Scientist: The target is a DUF6922 domain-containing protein from Flavobacteriaceae, possibly just one domain of it: MKKSHNIASSKGKNLKGYFPGPVFWDVDPSVLDVEKDKIFIIERVLSRNMGDPQYFELLERLYPISDIVRCAKKSEQICGNSSIRAVAKRYGIRPDHMKNYNPSFG

The starting design is a helical minibinder of 86 residues: NEIIEILRELIKNSKNPRHRKVLRLLLARAKRSRLSDSKAAKILRRAKRANSDGDVEEAFFYVLWIFWDVFSDSFIDIFKEIFRRQ

Predicted complex (target, then binder):
């Protein structure tokens, strides 16, 4: 009982208003759990980063870079060639090492 | 109106039924509010490029961003209600 109270009280993690724009347009960001929903949050932000470094900076405050990079390489959910190129540039990986990079676009 | 043209094209090309439902709502909203290309100019170039490249998912997000920017937080609350109940 007391263990779970301490864990819950130490994790101020309301994501409402944390990322600019409609990153979480289809869910209520206030119900997202930074620990339990880690993969979903990383995938959504990496797909919707606008090429803007603030999204990577905000994400890196939540998770270690190693976790972000592992997710970027393994995920089948990160879409958008422009977003993928920005992820690849930020973390020094090749865009074609990300699953949904499509060189036939444009 | 380029926004209306992009919306129609994405409705035709999207394979995601939830995204098509959203796009139809956005199209109706754009027609009613007379949303001008100049109000959306900052993101419209990105939407046009993604659309012409065939990157339907990226174009959808940029269109969504245009509407979020113009219609504020109440727009996103409307979408949450739609997905929750209808």
């Amino acid at each position: 009982m007391k263990k779970s109270h301490n864990i819950a009280s130490s994790k101020g993690k309301n994501l409402k208003g944390y990322f600019p724009g409609p990153v979480f347009w289809d869910v209520d960001p206030s119900v997202l759990d930074v620990e339990k929903d880690k993969i979903f949050i990383i995938e959504r932000v990496l797909s919707r980063n606008m090429g803007d470094p603030q999204y990577f900076e905000l994400l890196e405050r939540l998770y270690p870079i190693s976790d972000i990079v592992r997710c970027a390489k393994k995920s089948e959910q990160i879409c958008g060639n422009s977003s993928i190129r920005a992820v690849a540039k930020r973390y020094g990986i090749r865009p074609d090492h990300m699953k949904n990079y499509n060189p036939s676009f444009g | 109106n380029e926004i209306i043209e992009i919306l129609r094209e994405l409705i035709k090309n999207s394979k995601n039924p939830r995204h098509r439902k959203v796009l139809r709502l956005l199209l109706a909203r754009a027609k009613r509010s007379r949303l001008s290309d100049s109000k959306a100019a900052k993101i419209l170039r990105r939407a046009k490029r993604a659309n012409s490249d065939g990157d339907v998912e990226e174009a959808f997000f940029y269109v969504l961003w245009i509407f979020w920017d113009v219609f504020s937080d109440s727009f996103i609350d409307i979408f949450k209600e739609i997905f929750r109940r209808q």

Where do they meet?

Colleague: The binder lies across the target's loop around Pro22 and Trp25, its Arg48 to Met50 stretch, and a helix start at Asn81 to Ser83. The binder's fourth helix supplies most of the contacts. Every structure here, and every gain, loss or tie, is a computational estimate rather than a measurement.

Scientist: What does E58H do, in that fourth helix?

Colleague: Predicted affinity falls sharply. Binder Glu58 hydrogen-bonds to the backbone of target Asn81 and Ser82, whereas the histidine design cannot be placed with confidence. Helix starts expose backbone NH groups, which probably favor a carboxylate.

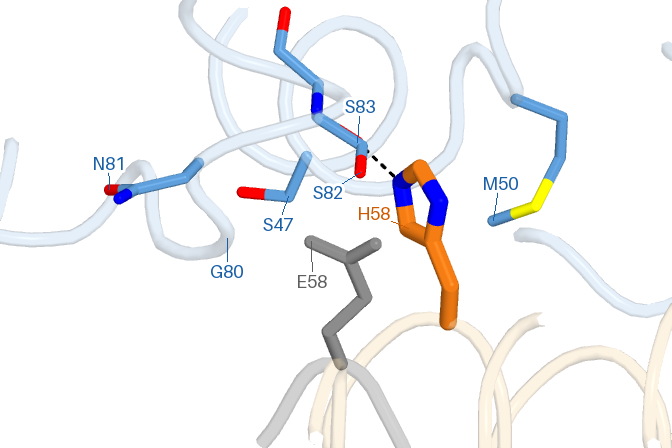
E58H near target Gly80 to Ser83, with the old side chain gray, the new one orange and target residues blue. Dashes in these pictures mark polar contacts in a single prediction; the discussion ignores those that don't recur across predictions.

Scientist: And K80R, in the fifth helix?

Colleague: It outperforms the start in silico and becomes the parent, the design that later mutations build on. Binder Lys80 has no stable partner, but arginine hydrogen-bonds to the backbone of target Phe24 and Val27 and rests against Val27. Its broad guanidinium group seems suited to bridging backbone carbonyls.

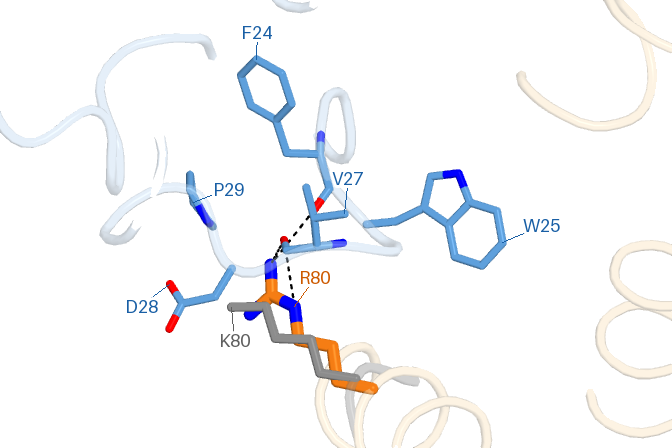
K80R with target Phe24, Trp25, Val27, Asp28 and Pro29.

Scientist: How about L64I+I76A?

Colleague: Predicted affinity holds about level, so the parent stays. Binder Ile64 covers target Pro22 and Trp25 as leucine does. Ala76 gives up the isoleucine's contact with Trp25, and binder Arg80 loses its bond to target Phe24, at no evident net cost.

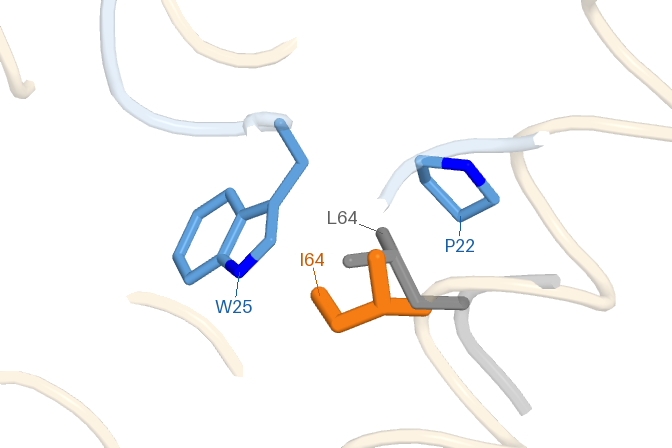
L64I beside target Pro22 and Trp25.

Scientist: What about W68Y, in the fourth helix?

Colleague: This is a better predicted binder, and the new parent. Both rings lie against target Gly21 and Pro22. Binder Arg80 now also reaches target Pro29, while other packing is lost. The smaller ring may fit more comfortably, but the contacts offer no clear explanation.

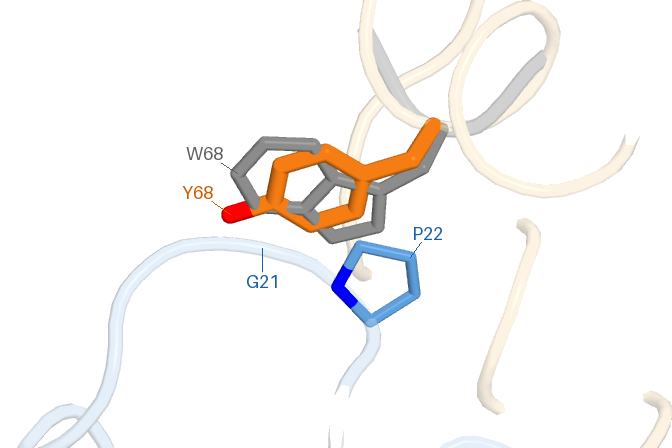
W68Y against target Gly21 and Pro22.

Scientist: Then Y68H+F83K?

Colleague: The pair badly underperforms in silico. Binder His68 still meets target Gly21 and Pro22, but Lys83 abandons the phenylalanine's packing on target Trp25 and only grazes Asp26 and Asp28. Binder Ile76 also leaves Trp25. Less hydrophobic cover there could be the cause, though the mutations cannot be separated.

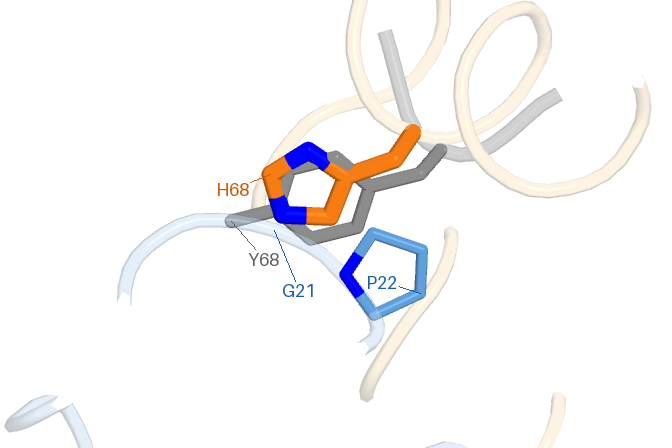
Y68H beside target Gly21 and Pro22.

Scientist: What happens with R18K+F60R?

Colleague: Predicted affinity falls steeply, and no reliable pose emerges. In the parent, binder Arg18, in the second helix, only brushes target Asp26, while Phe60 packs against target Trp25. Putting a charge in place of that ring is the likelier problem, but neither mutation appears alone.

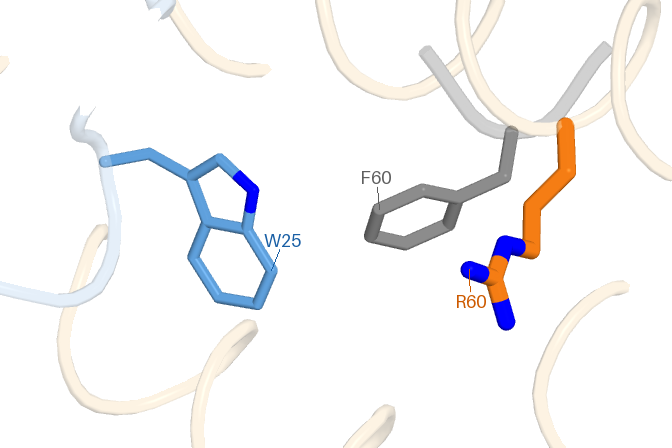
F60R next to target Trp25.

Scientist: And F79H+R80M, both in the fifth helix?

Colleague: That makes a much poorer predicted binder. Binder His79 packs on target Trp25 and bonds to its backbone, where phenylalanine hardly touches. Met80, however, loses the arginine's bonds to target Phe24 and Val27 and its packing out to Pro29. That loss plausibly matters, given the K80R result, though histidine may share the blame.

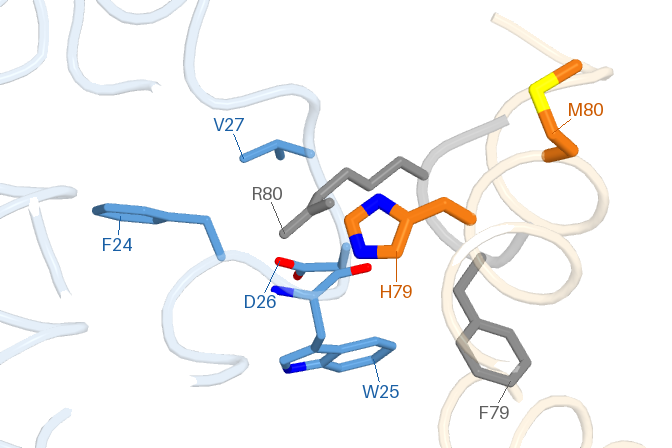
R80M+F79H with target Phe24 to Val27, the old binder laid onto the new pose.

Scientist: What does F79L do by itself?

Colleague: It underperforms the parent in silico. Binder Leu79 packs more against target Trp25 than phenylalanine does, and binder Arg18 gains a salt bridge to target Asp26. These added contacts don't account for a decline.

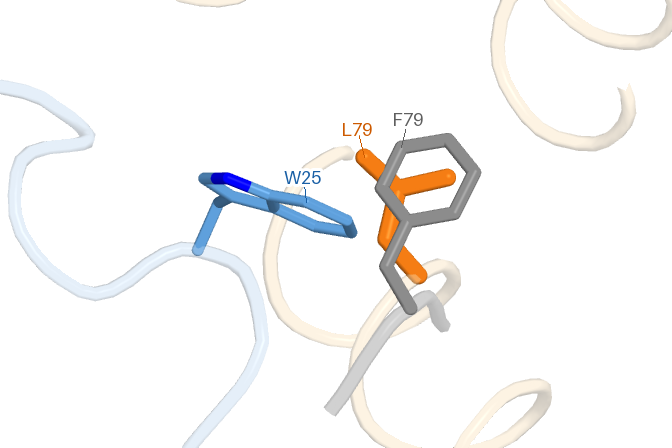
F79L beside target Trp25.

Scientist: How does E58D+W65T fare?

Colleague: Predicted affinity rises, and both mutations go into the parent. Binder Asp58 keeps the backbone bonds to target Asn81 and Ser82 and adds bonds to Ser83's backbone and side chain. Thr65 retains target Pro22 and Met50 but releases Gly21 and Tyr55, while binder Ile43 gains Met50. A shorter acid may cap the target helix more snugly, or reduced bulk may let the binder settle; neither mutation can take sole credit.

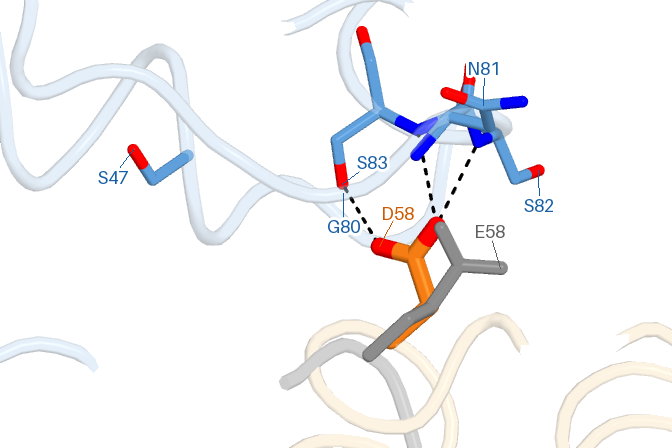
E58D with target Ser47 and Gly80 to Ser83.

Scientist: What about D53K, in the third helix?

Colleague: It is a poorer predicted binder. Either side chain touches target Gly106, but with lysine, binder Asp58 loses its bond to the target Ser83 backbone and Glu57 its backbone bond to target Arg48. Reversing the charge may unsettle this acidic stretch.

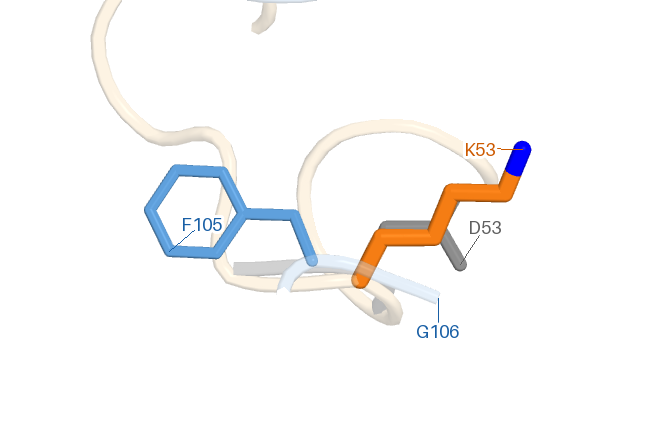
D53K near target Phe105 and Gly106.

Scientist: And Y62S, in the fourth helix?

Colleague: Predicted affinity falls a long way. Binder Tyr62 packs against target Met50 and hydrogen-bonds to Ser82, whereas serine scarcely reaches Met50. Binder Asp55 also loses its bond to Ser82. A hydroxyl apparently needs the ring's length and surface here.

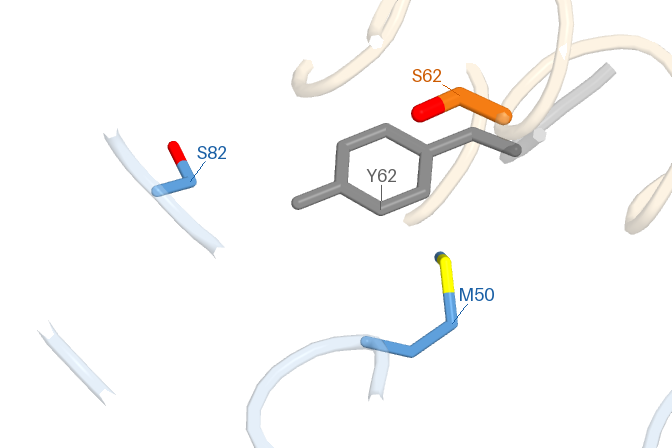
Y62S with target Met50 and Ser82.

Scientist: What comes of D55T+F79I?

Colleague: This design underperforms heavily in silico, with no trustworthy pose. The parent's Asp55, in the loop before the fourth helix, bonds to the backbone of target Asn81 and Ser82, while its Phe79 skims target Trp25. Removing the carboxylate could be costly, but F79L also lowers predicted affinity, so both may contribute.

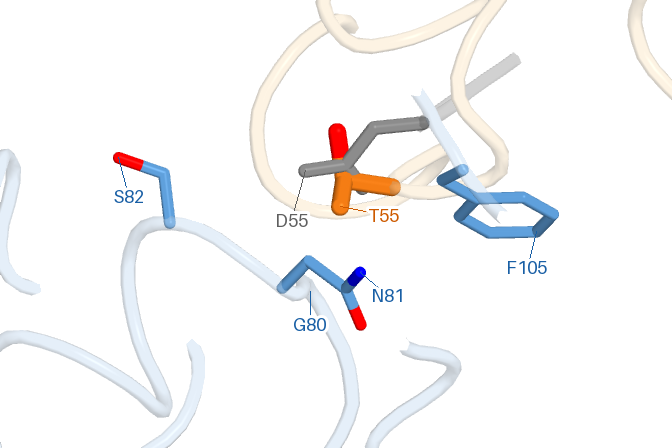
D55T near target Gly80, Asn81, Ser82 and Phe105, the variant laid onto the parent's pose.

Scientist: And F61S, in the fourth helix?

Colleague: The result is a far poorer predicted binder. Binder Phe61 nestles among target Pro22, Val23, Arg48 and Met50. Serine bonds to Arg48 and still touches Met50, but loses the other packing, and binder Ile43 and Arg46 let go of Met50. The ring seems to fill a hydrophobic hollow and steady its neighbors.

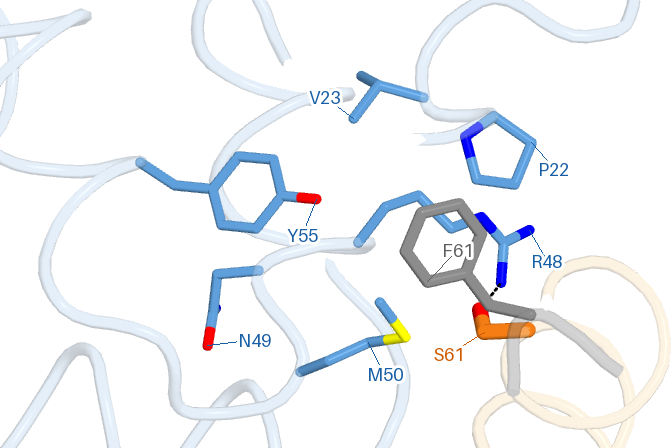
F61S among target Pro22, Val23, Arg48, Met50 and Tyr55.

Scientist: What does D55E do?

Colleague: Predicted affinity falls markedly. Binder Glu55 still touches target Asn81 but lacks the aspartate's backbone bonds to Asn81 and Ser82. With the charge unchanged, the extra methylene probably carries the carboxylate out of position.

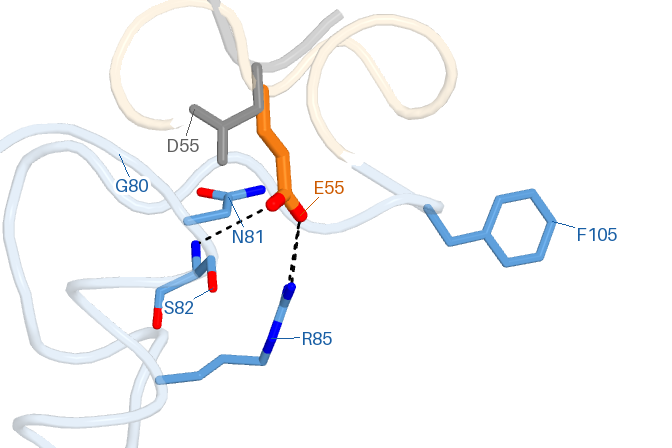
D55E near target Gly80, Asn81, Ser82, Arg85 and Phe105.

Scientist: And E57D, in the fourth helix?

Colleague: It underperforms in silico. Binder Glu57 holds target Arg48 through a salt bridge and a hydrogen bond from its own backbone. Aspartate keeps only the packing on target Cys79, so this position appears to need the longer reach.

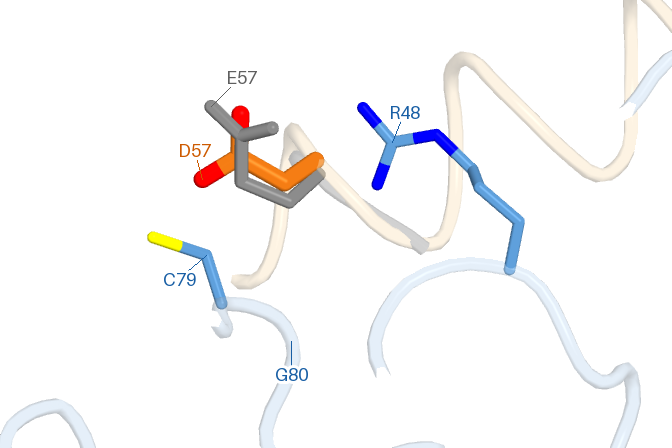
E57D with target Arg48, Cys79 and Gly80.

Scientist: How about H19Q+I76V?

Colleague: Together they give a much poorer predicted binder. Binder Gln19, in the second helix, packs on target Trp25 as histidine does. Val76 loses target Pro22 and hardly meets Trp25, and binder Asp55 loses its bond to target Ser82. Thinner packing is a candidate, yet Ala76 is tolerated alongside L64I in an earlier parent, so size alone cannot explain it.

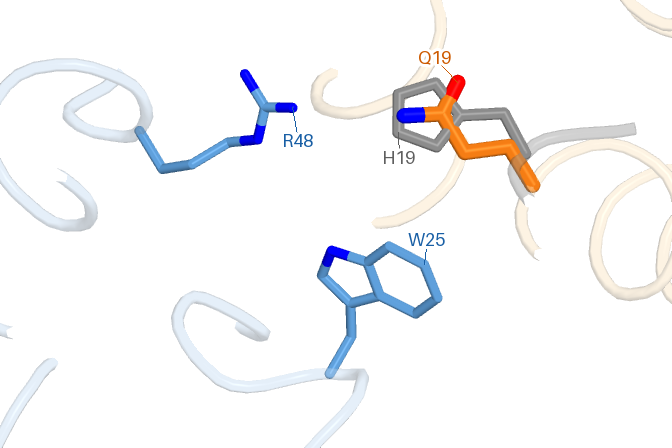
H19Q near target Trp25 and Arg48.

Scientist: What happens with F61N?

Colleague: Predicted affinity falls sharply. Binder Asn61 bonds to target Arg48 and the Ser47 backbone, but gives up Pro22 and Val23. Binder Ile43 and Arg46 again release target Met50. As with serine, new polar bonds seem a poor substitute for the buried ring.

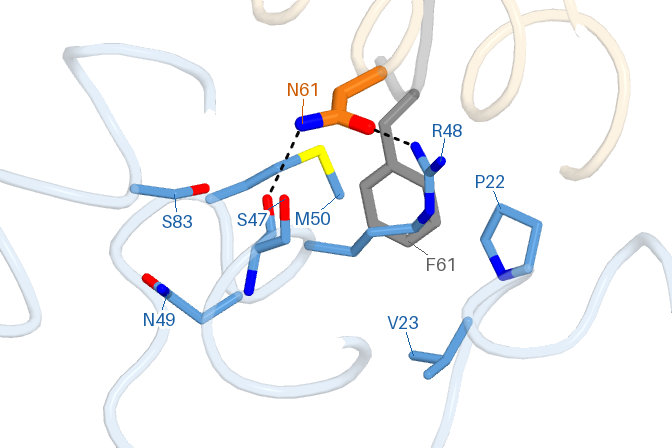
F61N among target Pro22, Val23, Ser47 to Met50 and Ser83.

Scientist: And H19Q alone?

Colleague: Predicted affinity is essentially unchanged, and the parent stays. Glutamine preserves the binder's packing on target Trp25. That points to I76V, alone or in combination, as the source of the pair's decline.

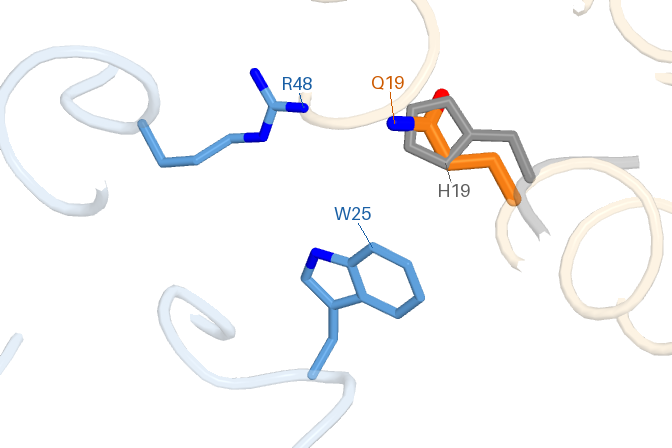
H19Q with target Trp25 and Arg48.

Scientist: What does D58L do?

Colleague: It underperforms in silico by a wide margin. Leucine's side chain cannot replace binder Asp58's hydrogen bonds to target Asn81 through Ser83, and it makes only glancing contact there. Binder Ile43 and Arg46 also lose target Met50. Like E58H, this suggests that the helix start needs an acid.

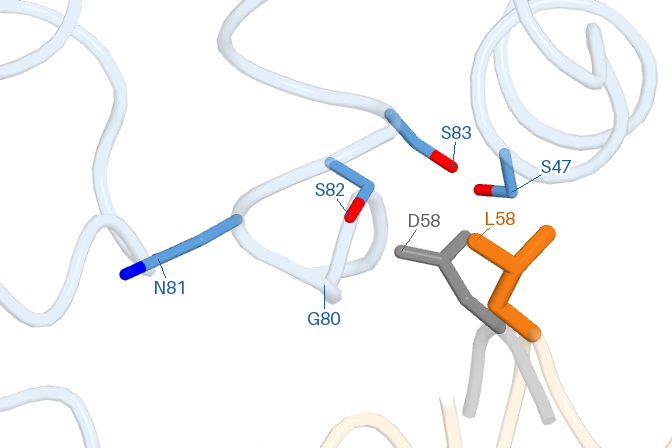
D58L with target Ser47 and Gly80 to Ser83.

Scientist: Which design is best overall?

Colleague: The one carrying K80R+W68Y+E58D+W65T is a far better predicted binder than the start, with a confidently modelled interface: NEIIEILRELIKNSKNPRHRKVLRLLLARAKRSRLSDSKAAKILRRAKRANSDGDVEDAFFYVLTIFYDVFSDSFIDIFREIFRRQ

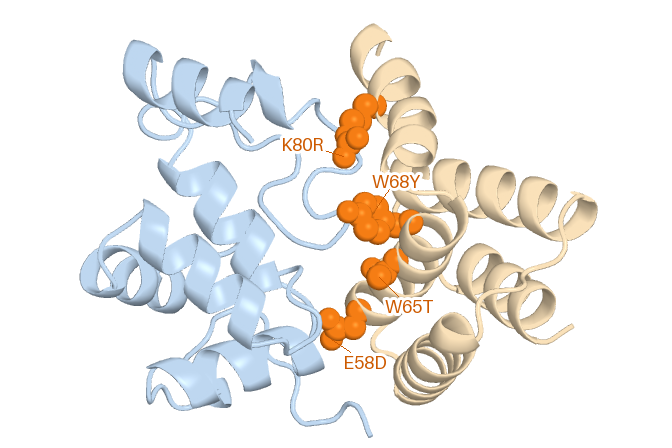
The final complex, with the target pale blue, the binder pale orange and side chains that differ from the start as orange spheres.

Scientist: So what does this target want from a binder?

Colleague: The predictions favor carboxylates facing target Asn81 to Ser83: aspartate at binder position 55 and an acid at 58, where the best design has aspartate alongside Thr65. They favor glutamate at binder 57 to reach target Arg48, and arginine at binder 80 for the backbone of target Phe24 and Val27.

Between these polar anchors, they favor binder Phe61 in the hydrophobic hollow, Tyr62 spanning target Met50 and Ser82, and Tyr68 over target Gly21 and Pro22. Binder Phe60, Leu64, Ile76 and Phe83 cover target Trp25, though evidence for them comes only from paired mutations. Binder position 19 accepts histidine or glutamine.

The predictions argue against small polar residues at binder 61 or 62, histidine or leucine at 58, lysine at 53, replacing Phe79, and exchanging aspartate and glutamate at 55 or 57, where reach seems to matter even when the charge is kept.